# Designing a minibinder against a Tlde1 domain-containing protein

Our target is a Tlde1 domain-containing protein: MSTPKTSPTDLNAFAWTYAQQSGDLEQDGRPVATGYSGANQGKNNPALQNVPNVGPIPCGRWTITGPPVDTQDHGPYVLRLEPAAETQTHARAGFLIHGDSKANPGTASHGCIILPRAIREQVWQSGDRELEVVAEIPAKKGKASDL

We start from this binder: QYVSKKDRRRFMKMIKEAKKLIKALDAEKAAKILGKIAEEFGHIEALEKTFNEVLNEFAEMKKALQ

Computed backbone of the complex, before any changes:
Amino acid sequence: MSTPKTSPTDLNAFAWTYAQQSGDLEQDGRPVATGYSGANQGKNNPALQNVPNVGPIPCGRWTITGPPVDTQDHGPYVLRLEPAAETQTHARAGFLIHGDSKANPGTASHGCIILPRAIREQVWQSGDRELEVVAEIPAKKGKASDL
Amino acid sequence: QYVSKKDRRRFMKMIKEAKKLIKALDAEKAAKILGKIAEEFGHIEALEKTFNEVLNEFAEMKKALQ
Repeated sequence: MSTPKTSPTDLNAFAWTYAQQSGDLEQDGRPVATGYSGANQGKNNPALQNVPNVGPIPCGRWTITGPPVDTQDHGPYVLRLEPAAETQTHARAGFLIHGDSKANPGTASHGCIILPRAIREQVWQSGDRELEVVAEIPAKKGKASDL
Repeated sequence: QYVSKKDRRRFMKMIKEAKKLIKALDAEKAAKILGKIAEEFGHIEALEKTFNEVLNEFAEMKKALQ
């Protein structure tokens, strides 16, 4: 079993961050990929995160639990997510990271995070199990001057 | 996909209830009925525009409650 790459004294140094509004996924502040979460007007919309089956995955801390599984309903290499005790889930449950719809791209989520297969493999194989969901990552807002 | 007149009337009744709850600033109850609308009707293209409009109303109400 691979271990996280942090030492016991490095708190949260290698956490994943997912931004609801942009769909951007970062590892340790570095851009990795862009996905999406939510359906209809809730897709990538923090204001609707408390609406079941519509809003994006709620803000807060989550644990990426494993192992990856192949499913009939959500395709191969699905990662499960468990909320931290303090995360406000708005009574929503069953959050996953899985792939997009081949038939209707952009429509695969009712709250789960959608990311490509290679990215889901990268997430799991990294050994980093901590994910923070935020509304947006400030450095991504509007301008790319800092990067 | 085709939507019967009966299903369209049921959809519109649920939309009206959601709008009432939004006007009453009852975010918790509004979110619950919007979630039910999404579950029952969210895949039906013919109803998508109307549903998206009420979701926008809810989002605006949530912003006003900040």

Every structure, and every gain, loss or tie in binding, is a computational estimate rather than a measurement.

1. We begin with G35S, in the binder's second helix. As far as binding the target goes, this change is predicted to be detrimental. In the starting design, our first reference, G35 makes a backbone hydrogen bond to target N53. With serine, the binder cannot be placed reliably, perhaps because that close approach leaves little room for a side chain. We keep glycine.

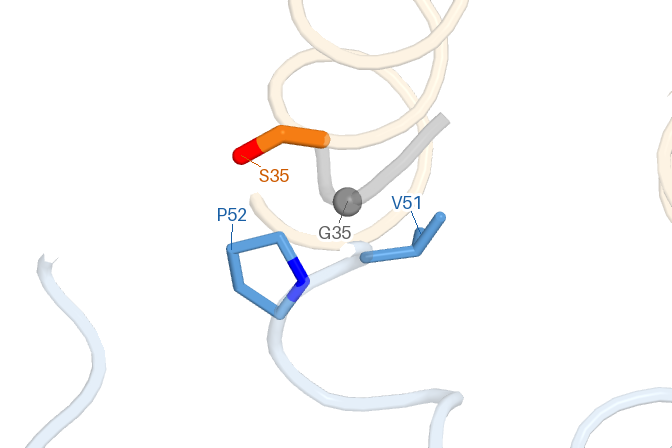
G35S near target V51 and P52, with the old side chain in gray, the new one in orange and target residues in blue. Dashes in these pictures mark polar contacts in a single prediction; the text goes by what most predictions agree on, which may be fewer bonds.

2. In the third helix, E48Q yields a binder that is expected to grip the target about as firmly as the reference does. The glutamate only grazes target N40, whereas the uncharged glutamine forms a hydrogen bond with it. So an extra hydrogen bond need not pay, possibly because it replaces similar bonds to water. E48 stays.

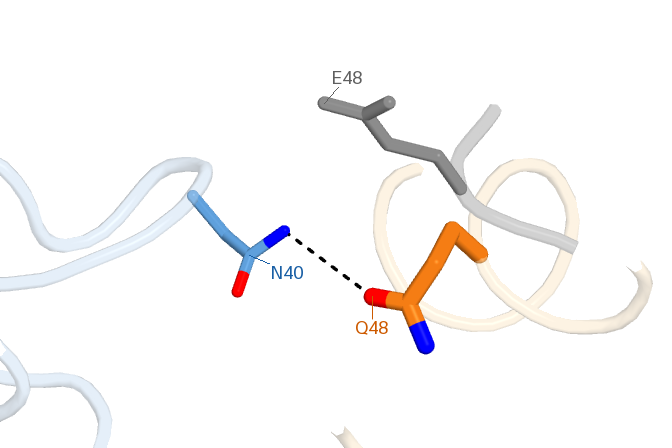
Binder change E48Q beside target N40.

3. Judged against the reference, the G35K variant's predicted hold on the target is looser. Glycine's backbone bond to target N53 again gives way to an uncertain binding arrangement. Small, neutral serine and long, charged lysine both do worse, which suggests that having a side chain here is itself the difficulty.

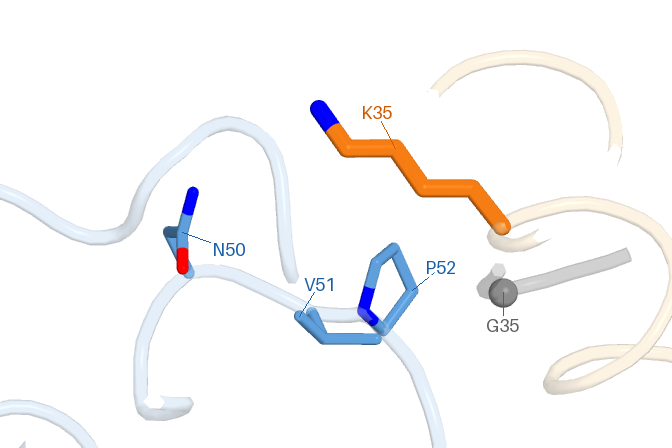
G35K with target N50, V51 and P52.

4. Now variant N56Q, in the third helix: essentially no change in computed affinity. Binder N56 rests against target Q41, and glutamine, the same amide on a longer stalk, only brushes it. That packing apparently contributes little on its own, and we stay with the starting design.

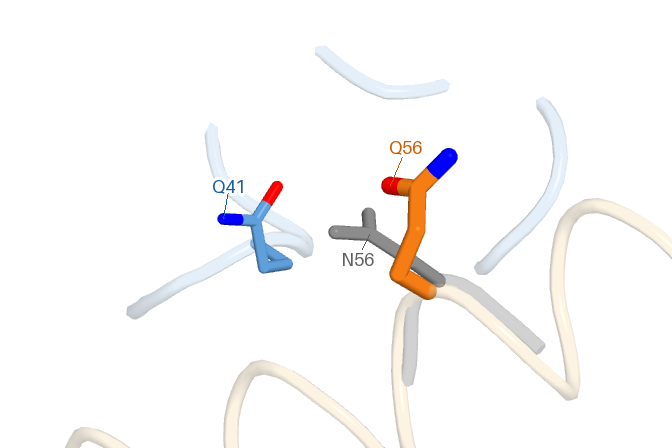
A close view of N56Q and target Q41.

5. As far as modelled binding goes, L34K in the second helix is detrimental. The leucine makes only glancing contact with target V51, yet the lysine variant has no dependable position on the target. So faint a contact hardly explains the loss, though a charge may be unwelcome in these nonpolar surroundings.

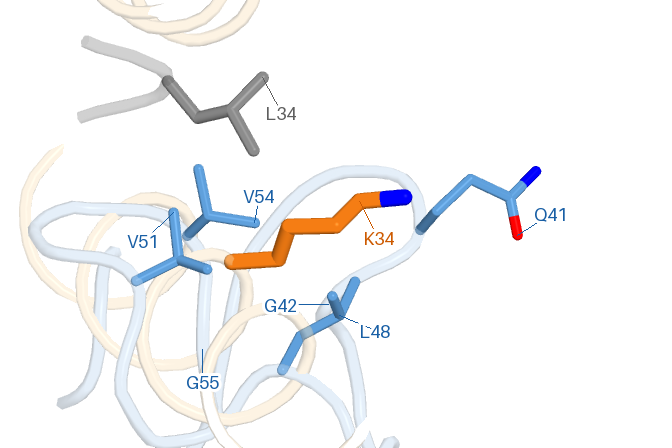
L34K laid onto the earlier design's pose, among target Q41, L48, V51 and V54.

6. N56D yields a binder that, compared to the reference, is predicted to grip the target more firmly. Aspartate keeps asparagine's packing against target Q41 and adds a hydrogen bond to it. Nearby, binder N52 gains a hydrogen bond to target N40, and binder L55 settles against that same residue. A carboxylate is a good acceptor for a glutamine's amide hydrogens, and the pairing may steady this whole patch. N56D becomes our reference.

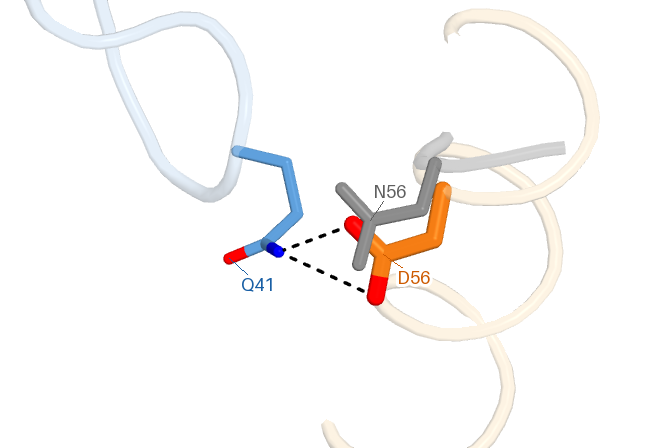
Binder change N56D next to target Q41.

7. Judged against that reference, the N52Y variant's modelled hold is far looser. Binder N52, a helical turn from D56, hydrogen-bonds to target N40 and lies against target Q41. With tyrosine, no convincing complex emerges. The ring is probably too large to reproduce what a compact amide does here. We keep N52.

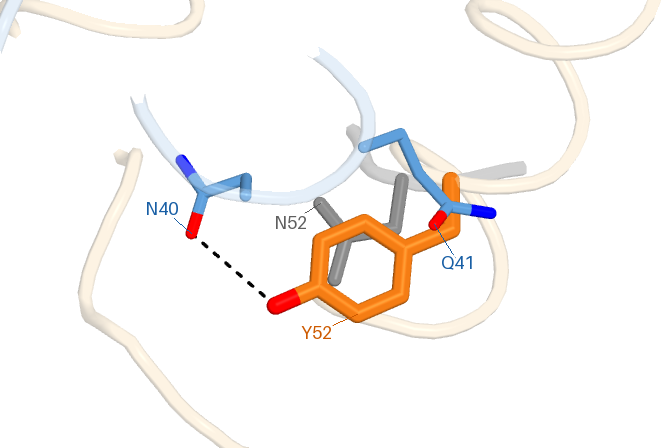
N52Y alongside target N40 and Q41.

8. Variant D56Y, assessed against the target: a large loss in predicted affinity. Aspartate both touches target Q41 and hydrogen-bonds to it, while tyrosine finds no lasting partner on the target. Its hydroxyl can form hydrogen bonds, but presumably sits too far out to make this one.

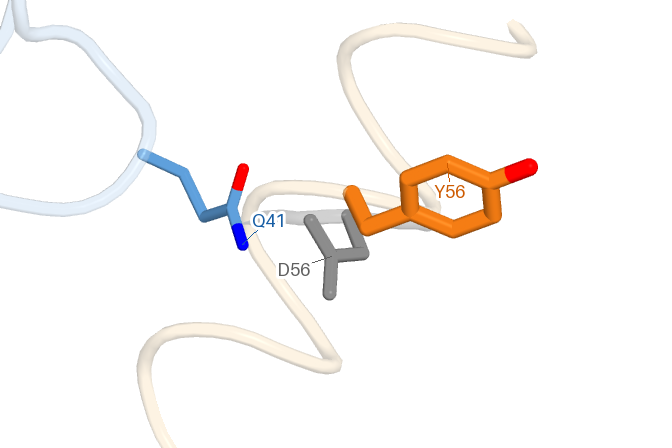
D56Y shown with target Q41.

9. For binding the target, F51I in the third helix is computed to be strongly detrimental. The phenylalanine leans on target V54, and with isoleucine the binder's placement becomes unreliable. Both side chains are hydrophobic, so the ring's reach and shape seem to matter, whether for meeting the target or for supporting the binder's own fold.

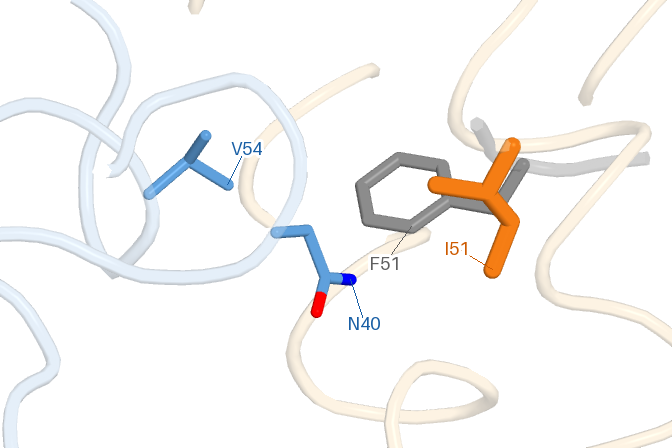
F51I near target N40 and V54.

10. L55R yields a binder expected to grip the target far less firmly than the reference. This third-helix leucine nestles among target N40, Q41 and V54, while the arginine variant has no well-defined way of docking. A long, charged side chain is probably hard to bury among these uncharged residues. L55 stays.

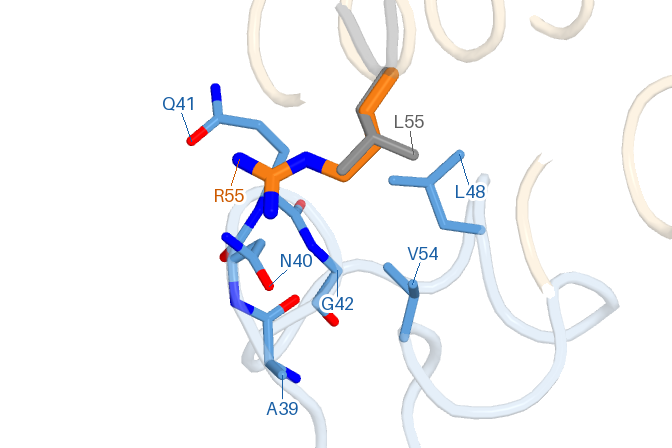
L55R laid onto the earlier design's pose, among target N40, Q41, L48 and V54.

11. Judged against the reference, the F58Y variant's predicted hold is far firmer. In the third helix, phenylalanine lies against target L48, N50 and V51. Tyrosine preserves the nonpolar contacts with L48 and V51 and makes a hydrogen bond to N50. A ring tipped with a hydroxyl seems well matched to this partly greasy, partly polar surface. We carry F58Y forward along with N56D.

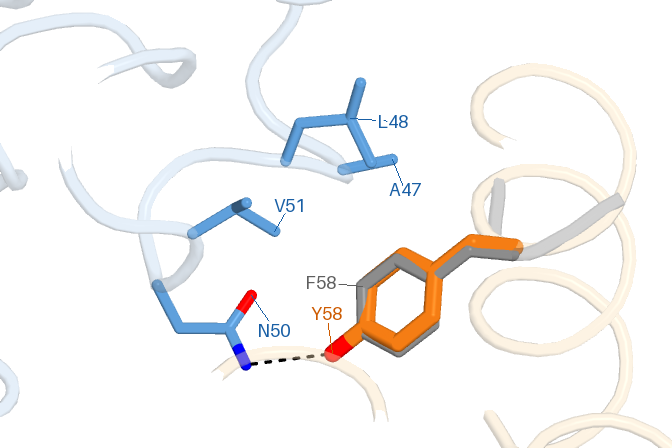
F58Y with target A47, L48, N50 and V51.

12. Next, variant E39K in the second helix: no appreciable change in modelled affinity. Glutamate and lysine each just skim target N53. Since even reversing the charge makes little difference, this position probably lies at the fringe of the interface. The reference retains E39.

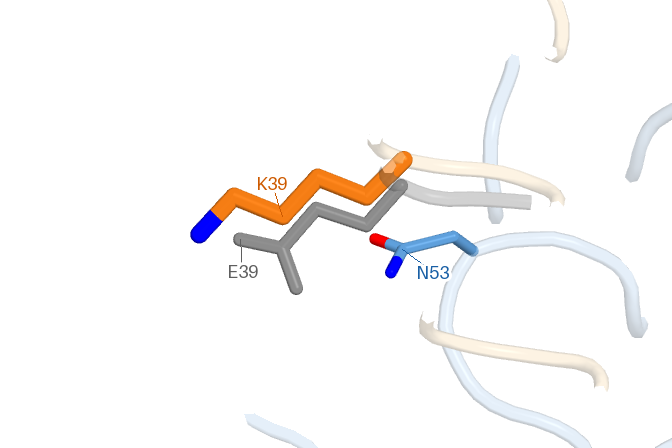
Binder change E39K beside target N53.

13. As far as predicted binding goes, K62M, near the end of the third helix, is beneficial. Lysine hydrogen-bonds to target N50 and to the backbone of target A47. Methionine gives up those bonds and packs against A47, while binder L55 picks up contact with target L48. Nonpolar packing may be worth more here than bonds that require stripping water from a charged group. K62M joins the reference.

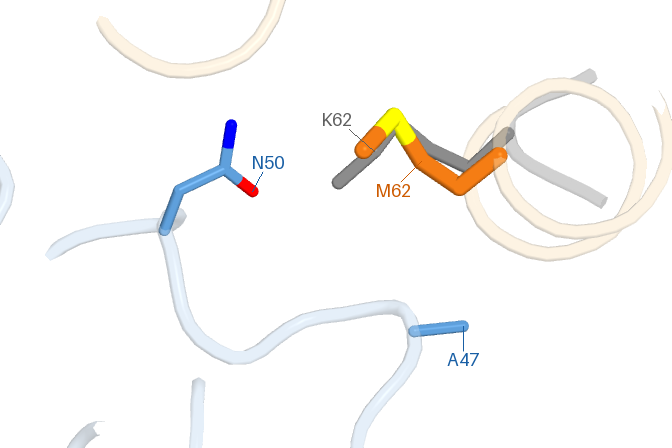
A close view of K62M with target A47 and N50.

14. Back in the second helix, A31T yields a binder computed to grip the target far less firmly than the reference. Alanine fits against target N50 and V51, but threonine keeps only V51. Binder A59 also loses target L48, and binder M62 and K63 lose target A47. The branched side chain may act as a wedge, lifting the end of the neighbouring helix away.

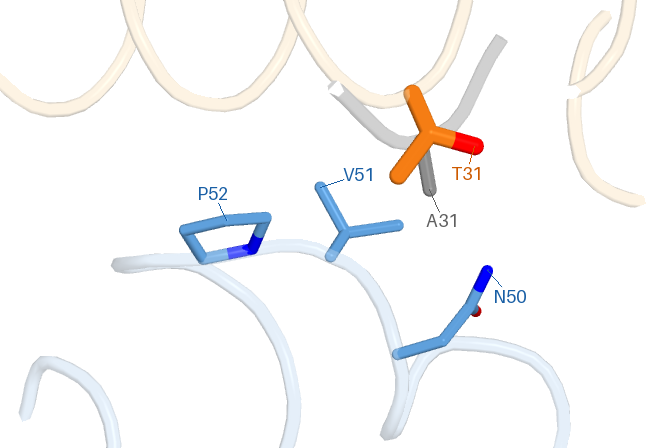
A31T near target N50, V51 and P52.

15. Set against the reference, the D56N variant's expected hold is looser. Restoring the original asparagine keeps the packing against target Q41 but removes the hydrogen bond. This supports the idea that the bond matters, even with Y58 and M62 now in the binder. We keep aspartate.

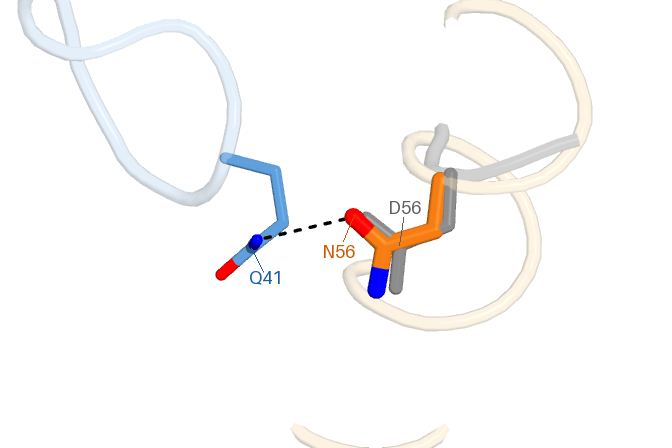
D56N alongside target Q41.

16. Variant D56H, assessed against the target: a large loss in computed affinity. Histidine maintains no consistent target contact, so aspartate's bond and packing with target Q41 both disappear. As with tyrosine, a ring seems unable to present its polar atoms where they are needed.

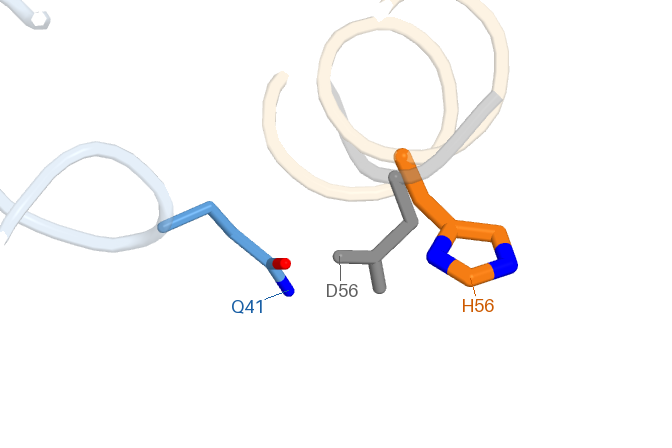
Binder change D56H next to target Q41.

17. As far as binding goes, L34F is predicted to be detrimental. Leucine and phenylalanine both make only slight contact with target V51, so the contacts leave this result unexplained. Since lysine also does worse, leucine may simply fit best within the binder.

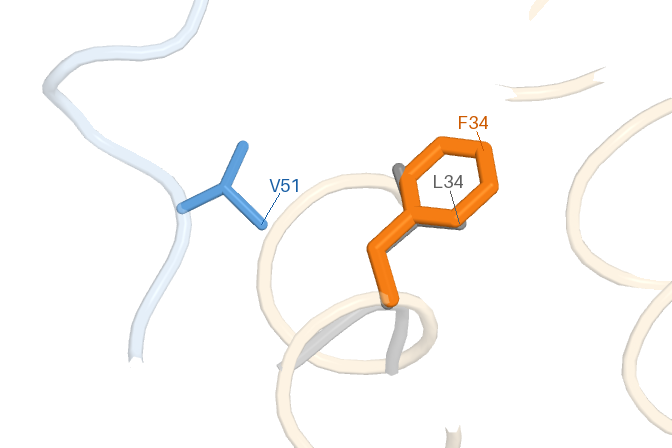
L34F shown with target V51.

18. A31G yields a binder whose modelled grip is less firm than that of the reference. Alanine's snug fit against target N50 and V51 fades to light touches on those residues and target P52, and binder L55 loses target L48. Taken with the threonine result, this suggests a space about the size of a methyl group.

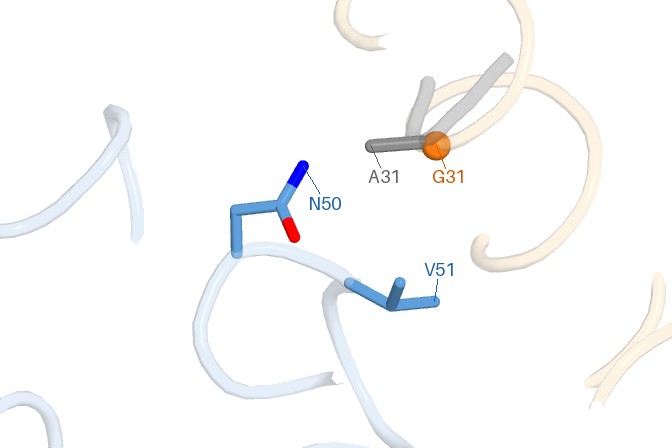
A31G beside target N50 and V51.

19. Judged against the reference, the A59V variant's predicted hold is far looser. This third-helix alanine sits against target L48, and valine reaches target A47 as well. But binder M62 and K63 both lose their contact with A47. The extra bulk appears to prop the helix end away from the target, so we keep alanine.

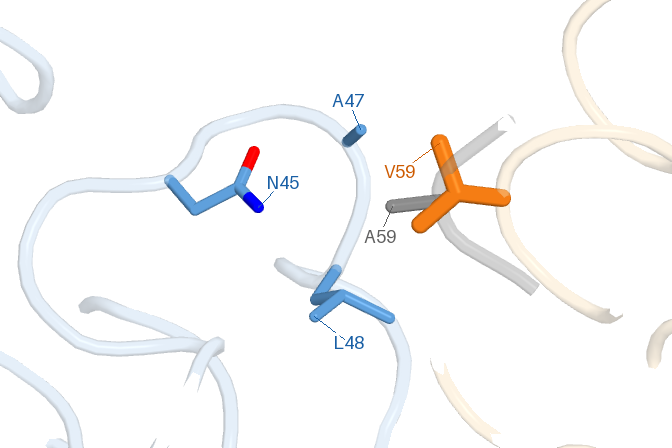
A59V with target N45, A47 and L48.

The best design overall carries N56D, F58Y and K62M. It is predicted to bind far better than the starting design, and its interface is modelled with confidence.

Here is its sequence: QYVSKKDRRRFMKMIKEAKKLIKALDAEKAAKILGKIAEEFGHIEALEKTFNEVLDEYAEMMKALQ

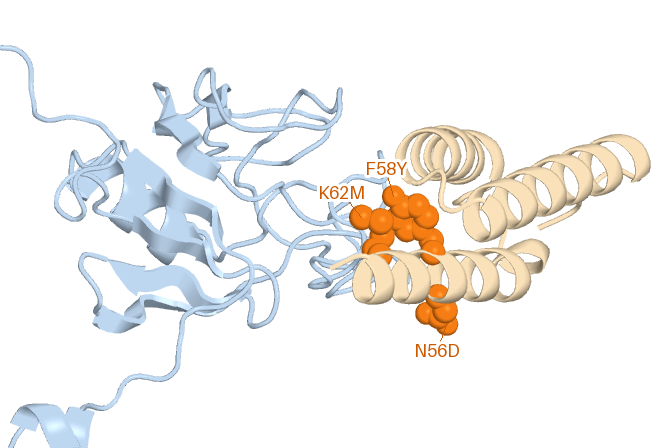
The whole final complex, with the target in pale blue, the binder in pale orange and side chains that differ from the start as orange spheres.

So what does this target want from a binder? The predictions favor a third helix that lays a nonpolar ridge along the target's loops: an aromatic F51 against target V54, a leucine at 55 among target N40, Q41, L48 and V54, and a methionine at 62, with K63 beside it, against target A47. They also favor well-placed hydrogen bonds, from the binder's compact N52 and D56 to target N40 and Q41 respectively, and above all from binder Y58 to target N50, with the ring covering target L48 and V51.

Where the two proteins come close, the predictions favor small binder residues: alanine at 31 and 59, and glycine at 35 with its backbone bond to target N53. Leucine remains the preferred residue at binder position 34, while positions 39 and 48 tolerate the changes tried. What the predictions argue against is added bulk at those small positions, removing the methyl at 31, trading the ring at 51 for isoleucine, rings at 52 or 56, and positive charge at 34 or 55.